The target is acylphosphatase from Aliivibrio fischeri: MSQKSYLFNVKGKVQRVGFRFHTAHNALKLGLTGYARNQEDGSVEVLVCGSKDKINQFLEWLQVGPQLARVDSIKQEETQWQELTDFKMY

The starting binder is a nanobody of 124 residues: EVQVVESGGGLVQPGGSLRLSCAASGFTDSIILLPMAWYRQAPGNQHERVAIIFLSGSTEYRDSVKGRFTISRDNAKNTGYLQMNSLKSEDTAVYYCATKAASYGVELKPYDYWGQGTQVTVSS

Computed backbone of the complex, before any changes:
């Protein structure tokens, strides 16, 4: 399987609800690397790198989010592969 | 278009069991059905998520039901189940099945489809 990199912009009630923490947890469970970063407009930017199959499973979770969050929309873009070793929260 | 129908509610004594069923239908090629979840709402309260099961089979439970309730799904029948054991009076509520769906595309806007609810009453 080829390795892929996807960038997601997640809008909704996604800050101050544990979103980045649970995002990191779920990504690492799937063997994905990347980051989750709060944006000034209240959205969260999420980068994930790994196999397309695992990214698809991650995206299923991302559309739900943690129980306190409300995910209203996700914009997605395939980006250039990045060789990362962990999942960071910013 | 997407329809969700619950069944299996009823009156049960404390310590008893019930199995709820959730049948989903009406999908098209342009709509991806994602996880199935059970929510409950007691009078005067906001509804709360009780359990969710993803297509992968992964599950998440509310702490207050963990170990007593088991969510499962039959993907071939597009049917989900909530096995409720060791029921307590605090479990009394209307239980709703929900599934998320999203269109294919660059921008995903997930939204929930809800059933009409099924009453669960735990009373001696």
């Amino acid at each position: 399987m080829s390795q892929k990199s996807y960038l997601f912009n997640v809008k909704g009630k996604v800050q101050r609800v544990g979103f980045r923490f649970h995002t990191a947890h779920n990504a690492l469970k799937l063997g994905l690397t990347g980051y989750a970063r709060n944006q000034e407009d209240g959205s969260v930017e999420v980068l994930v790198c790994g196999s397309k199959d695992k990214i698809n499973q991650f995206l299923e979770w991302l559309q739900v989010g943690p129980q306190l969050a409300r995910v209203d929309s996700i914009k997605q873009e395939e980006t250039q592969w990045q060789e990362l070793t962990d999942f960071k929260m910013y | 278009e997407v329809q969700v129908v619950e069944s299996g509610g009823g009156l049960v004594q404390p310590g008893g069991s019930l199995r709820l069923s959730c049948a989903a239908s009406g999908f098209t090629d342009s709509i991806i059905l994602l996880p199935m979840a059970w929510y409950r709402q007691a009078p005067g309260n906001q509804h709360e998520r009780v359990a969710i099961i993803f297509l992968s089979g992964s599950t998440e439970y509310r702490d207050s039901v963990k170990g007593r309730f088991t969510i499962s799904r039959d993907n071939a029948k597009n049917t989900g189940y909530l096995q409720m054991n060791s029921l307590k009076s605090e479990d009394t509520a209307v239980y709703y099945c929900a599934t998320k769906a999203a269109s294919y595309g660059v921008e995903l806007k997930p939204y929930d489809y809800w059933g009409q609810g099924t009453q669960v009453t735990v009373s001696s």

The site spans a helix and a neighboring strand of the target. The nanobody's CDR1 and CDR2 loops rest on the helix at Glu60, Trp61 and Val64, while CDR3 reaches the helix at Gln63 and pairs with the strand's backbone at Ile74 and Gln76. Numbering runs sequentially along each chain, without an antibody scheme.

All structures and binding effects here are computed, not measured. Each mutant is built from, and compared with, the best design so far, called the reference.

## Mutant 1: position 110

Proline 110 to isoleucine: a better predicted binder. In CDR3, proline touches only the target's Gln63. Isoleucine also reaches Val71, Asp72 and Ile74, and forms a backbone hydrogen bond with Asp72. Unlike proline, it has a backbone NH to donate, which may help extend the strand pairing. This mutant becomes the reference.

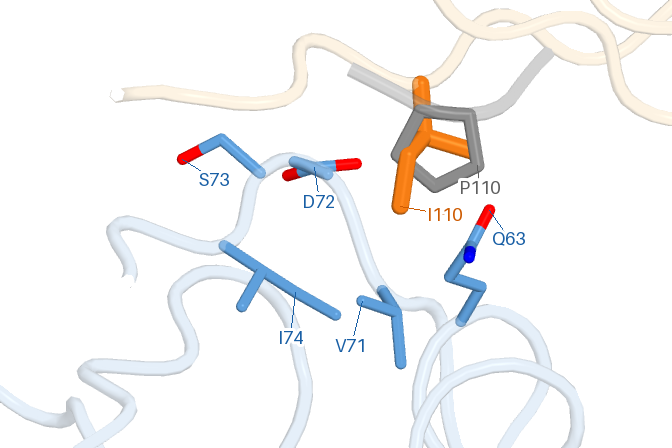
Proline 110 (old side chain, gray) to isoleucine (new, orange), with target residues including Gln63, Val71 and Asp72 in blue. In every panel, a dashed line is a polar contact in that particular model; the text goes by what most predictions agree on, which may be fewer bonds.

## Mutant 2: positions 106, 109 and 110

The binder is altered by valine 106 to leucine, lysine 109 to leucine and isoleucine 110 to arginine. Its predicted grip loosens sharply. All three positions lie along the target's strand, but the mutant has no reliable placement, so contacts cannot identify the cause.

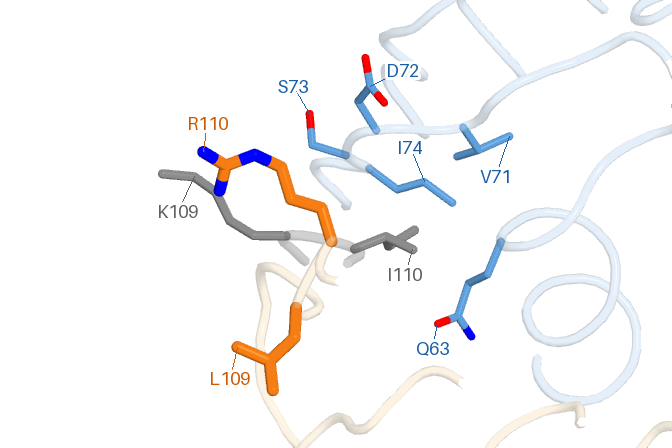
Isoleucine 110 to arginine and lysine 109 to leucine, near target Gln63, Asp72 and Ser73.

## Mutant 3: positions 110 and 112

Introducing isoleucine 110 to glycine and aspartate 112 to proline decreases predicted affinity. Glycine keeps the backbone bond to the target's Asp72 but gives up isoleucine's packing, and position 112 loses a faint contact with target Arg70. The binder's Lys100 trades its contact with target Val64 for hydrogen bonds to the Gln63 and Val71 backbones. Lost packing is a plausible cause, though proline may contribute.

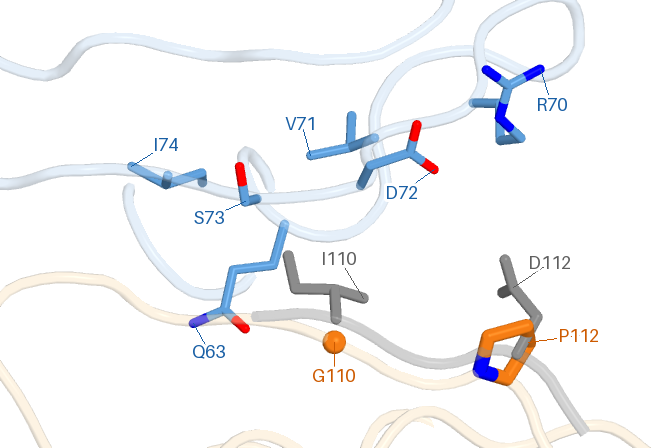
Isoleucine 110 to glycine and aspartate 112 to proline, near target Gln63, Arg70 and Asp72.

## Mutant 4: position 110

With isoleucine 110 to arginine alone, modelled affinity appears far lower than the reference's. No dependable complex emerges. A long, charged side chain probably fits poorly where isoleucine nestles against the target's Val71 and Ile74. This substitution would suffice to explain mutant 2.

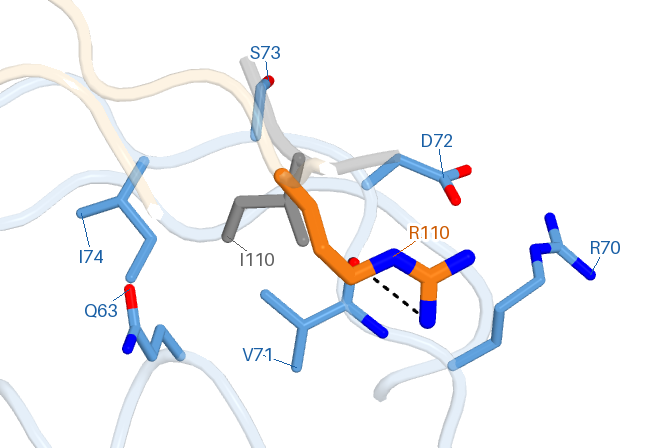
Isoleucine 110 to arginine, beside target Gln63, Val71, Asp72 and Ile74.

## Mutant 5: positions 32, 34 and 102

The prediction for isoleucine 32 to valine, leucine 34 to glutamine and alanine 102 to serine: improved binding. In CDR3, serine's hydroxyl turns a marginal contact with the target's Gln63 into a hydrogen bond. In CDR1, position 34 leaves Gln63 and only grazes target Glu60, while position 32 makes no lasting contact either way. The binder's Ile110 also slips off target Ile74. The new bond is an attractive explanation, but it is not tested alone. All three substitutions enter the reference.

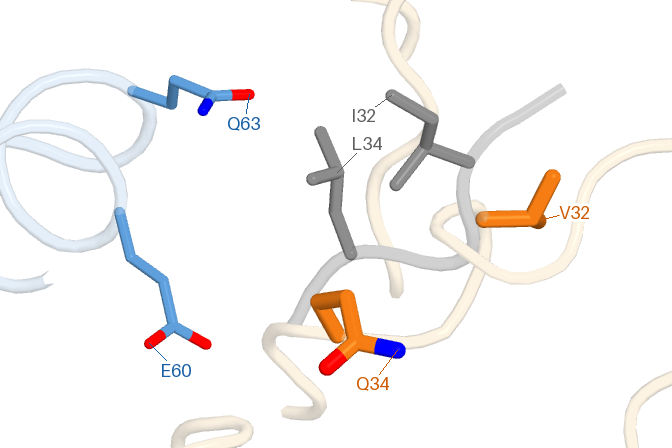
Leucine 34 to glutamine and isoleucine 32 to valine, with target Glu60 and Gln63.

## Mutant 6: position 110

Isoleucine 110 to arginine, on the updated reference: a much worse predicted binder. The nanobody again cannot be placed with confidence. The added substitutions apparently cannot make up for replacing the isoleucine that lies against the target's Gln63, Val71 and Asp72.

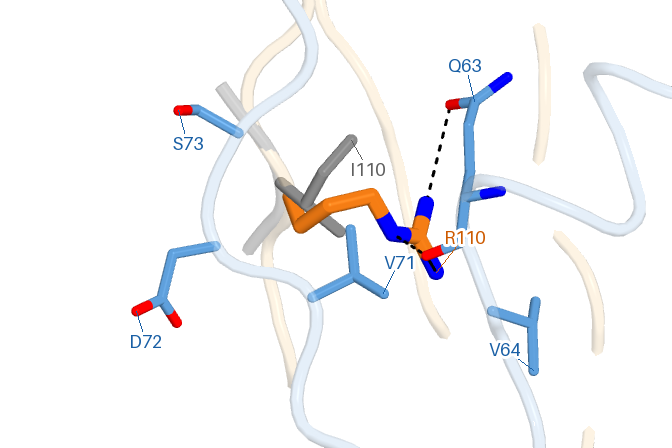
Isoleucine 110 to arginine, among target Gln63, Val64, Val71 and Asp72.

## Mutant 7: positions 34, 35 and 54

The binder is altered by glutamine 34 to methionine, proline 35 to tyrosine and phenylalanine 54 to tyrosine. Its computed grip loosens. Met34 reaches the target's Gln63, and both tyrosines keep their predecessors' helix contacts. The hydrogen bond to target Glu60 passes from the binder's Leu55 to Ser56, and its Leu108 gains contact with Gln63. Its Ile52, however, loses target Val64, perhaps crowded out by the large ring at 35.

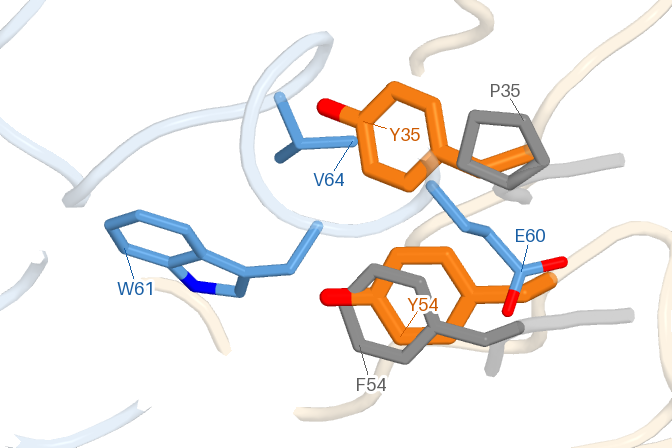
Phenylalanine 54 to tyrosine and proline 35 to tyrosine, with target Glu60, Trp61 and Val64.

## Mutant 8: positions 106 and 110

Introducing valine 106 to leucine and isoleucine 110 to arginine greatly decreases predicted affinity. There is no trustworthy structure to inspect, but Arg110 does the same alone, so this says little about Leu106.

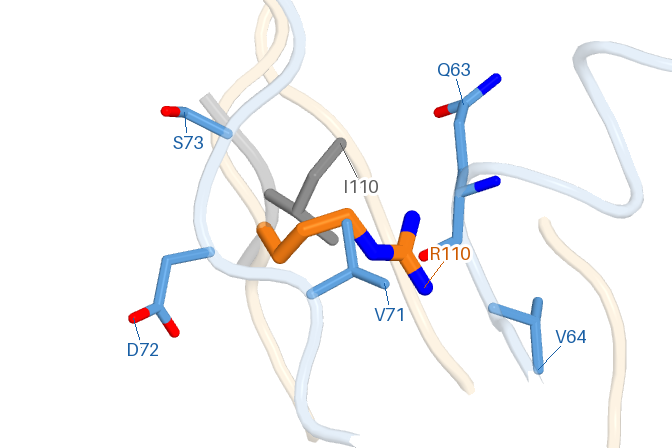
Isoleucine 110 to arginine, with target Gln63, Val71 and Asp72.

## Mutant 9: positions 34, 54 and 108

With glutamine 34 to leucine, phenylalanine 54 to serine and leucine 108 to tyrosine, modelled affinity appears far below the reference's. The bound arrangement is uncertain. Serine removes the ring covering the target's Glu60, Trp61 and Val64, and tyrosine may be too bulky where leucine meets target Leu59. Either could be responsible.

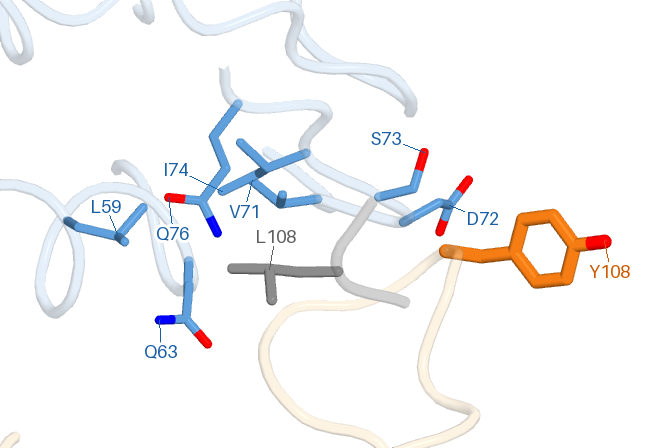
Leucine 108 to tyrosine, overlaid on the reference near target Leu59, Gln63 and Ile74.

## Mutant 10: positions 34 and 55

The prediction for glutamine 34 to asparagine and leucine 55 to tyrosine: essentially unaltered binding. Position 55 bonds to the target's Glu60 through its backbone, which tyrosine can also do. The shorter Asn34 loses a glancing contact with Glu60, while the binder's Ser56 gains a hydrogen bond to it. The reference stays.

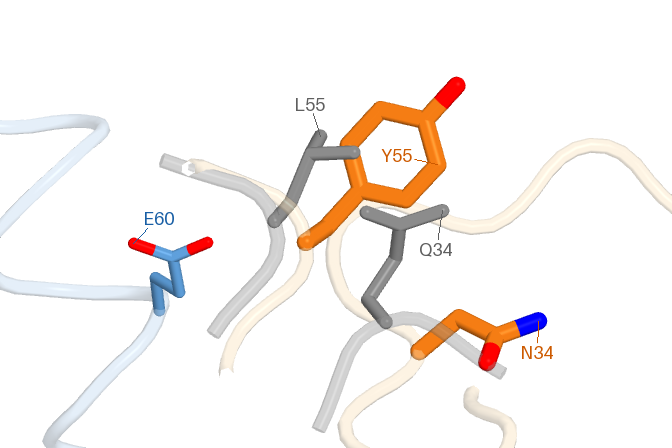
Leucine 55 to tyrosine and glutamine 34 to asparagine, with target Glu60.

## Mutant 11: position 100

Lysine 100 to glycine: a far worse predicted binder. In the reference, this CDR3 lysine leans on the target's Val64, whereas the mutant finds no convincing fit. Glycine removes the long hydrocarbon stem that suits valine, and may also make the loop too flexible.

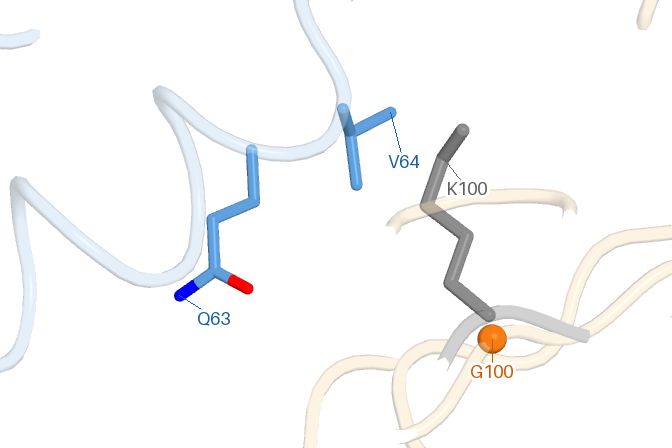
Lysine 100 to glycine, overlaid on the reference beside target Gln63 and Val64.

## Mutant 12: positions 56, 107 and 110

The binder is altered by serine 56 to aspartate, glutamate 107 to arginine and isoleucine 110 to asparagine. Its predicted grip loosens drastically, leaving no reliable contacts to read. Asp56 may repel the target's Glu60, and polar Asn110 may pack poorly against target Val71. The part played by Arg107, near target Lys75, cannot be separated.

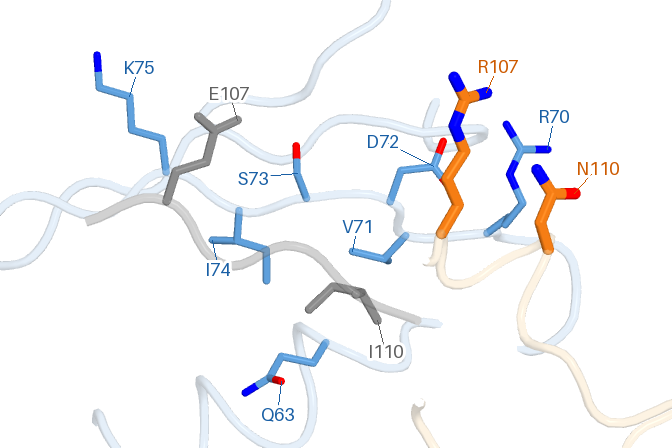
Isoleucine 110 to asparagine and glutamate 107 to arginine, overlaid on the reference along target Arg70 to Lys75.

## Mutant 13: positions 31, 34 and 102

Introducing isoleucine 31 to glutamate, glutamine 34 to tyrosine and serine 102 to alanine decreases computed affinity. Neither new CDR1 residue settles on the target, and alanine cannot keep serine's hydrogen bond to target Gln63. New contacts from the binder's Glu107 and Ile110 to target Ser73 and Ile74 do not compensate. This supports a role for Ser102 without isolating it.

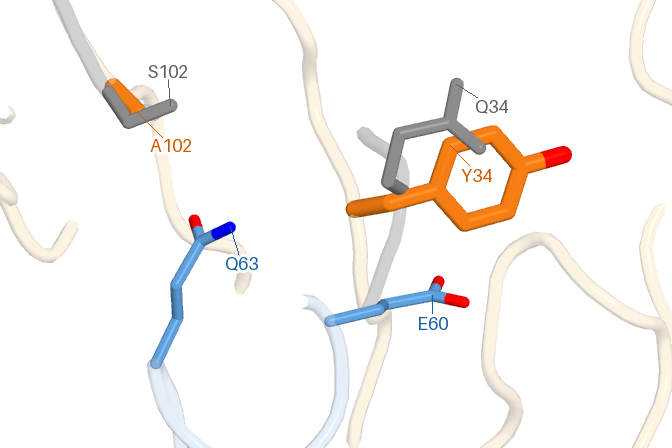
Glutamine 34 to tyrosine and serine 102 to alanine, with target Glu60 and Gln63.

## Mutant 14: position 109

With lysine 109 to glutamine, predicted affinity appears about the same as the reference's. Both residues merely brush the target's Asp72 and Ser73, suggesting that the positive charge adds little. The substitution is not kept.

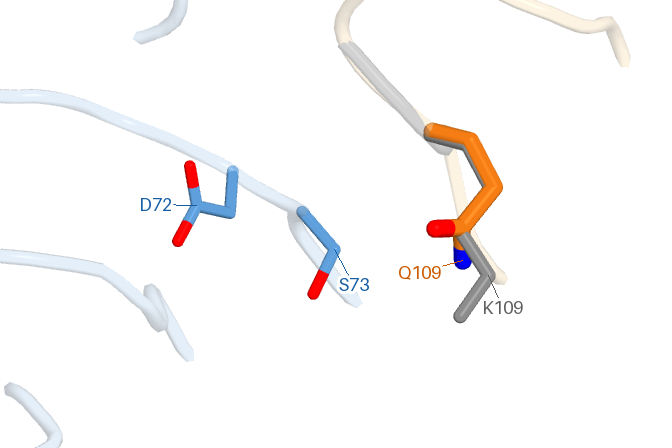
Lysine 109 to glutamine, beside target Asp72 and Ser73.

## Mutant 15: position 106

The prediction for valine 106 to leucine: practically unchanged binding. Either residue pairs with the target's Gln76 backbone to backbone, which probably explains the tolerance. This further points to Arg110 in mutants 2 and 8. The reference keeps valine.

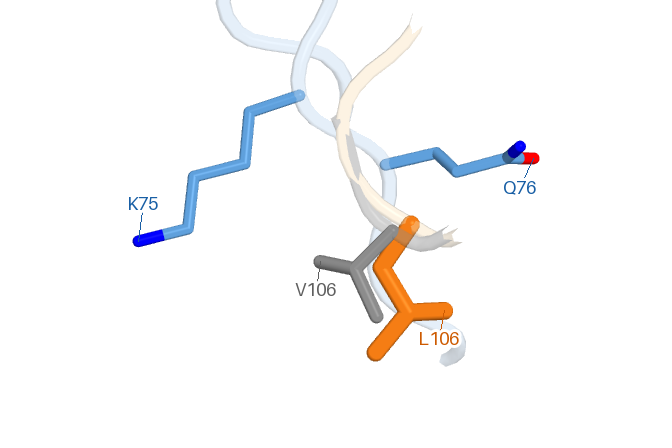
Valine 106 to leucine, beside target Lys75 and Gln76.

## Mutant 16: positions 35 and 54

Proline 35 to alanine and phenylalanine 54 to tyrosine: a far better predicted binder, and the new reference. Alanine only skims the target's Val64, while tyrosine still covers Glu60, Trp61 and Val64. The binder's Gln34 and Leu108 now press against target Gln63, and its Ser56 replaces Leu55 in bonding to Glu60.

Mutant 7 shares Tyr54 and much of this rearrangement, so the difference lies at 34 and 35. A small residue at 35 may let the loops settle without displacing the binder's Ile52, though neither substitution is tested alone.

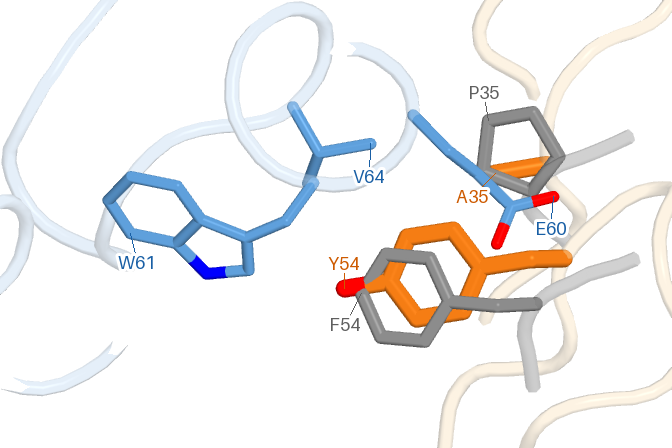
Phenylalanine 54 to tyrosine and proline 35 to alanine, with target Glu60, Trp61 and Val64.

## What this target wants

Mutant 16 is the best design overall, with predicted binding far better than the start's. It carries Val32, Gln34, Ala35, Tyr54, Ser102 and Ile110.

Its sequence is: EVQVVESGGGLVQPGGSLRLSCAASGFTDSIVLQAMAWYRQAPGNQHERVAIIYLSGSTEYRDSVKGRFTISRDNAKNTGYLQMNSLKSEDTAVYYCATKASSYGVELKIYDYWGQGTQVTVSS

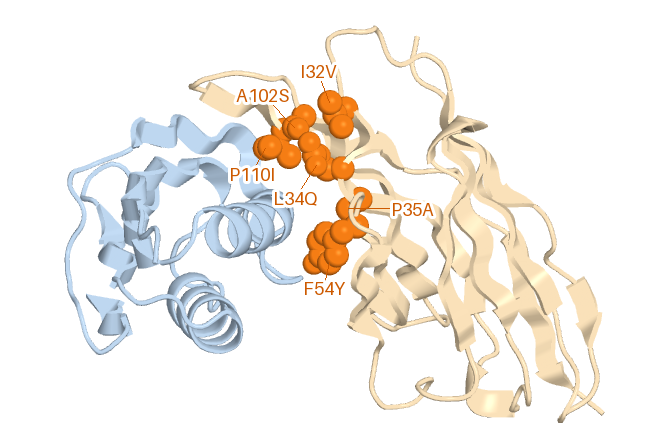
The final complex, with the target in pale blue, the binder in pale orange and side chains that differ from the start as orange spheres.

Along the target's strand, the predictions favor backbone pairing from binder positions 106, 108 and 110 to Gln76, Ile74 and Asp72, with branched hydrophobic side chains at 108 and 110. On the helix, they favor an aromatic ring at binder position 54, paired with a small residue at 35, and Ile52 and Lys100 against target Val64. Serines at binder positions 56 and 102 supply hydrogen bonds to target Glu60 and Gln63.

The binder tolerates Tyr55, Leu106 and Gln109 without predicted gain. The predictions argue most clearly against arginine at 110 and glycine at 100. With less certainty, because these come in combinations, they also disfavor glycine or asparagine at 110, bulky rings at 35 or 108, and losing the ring at 54 or the hydroxyl at 102.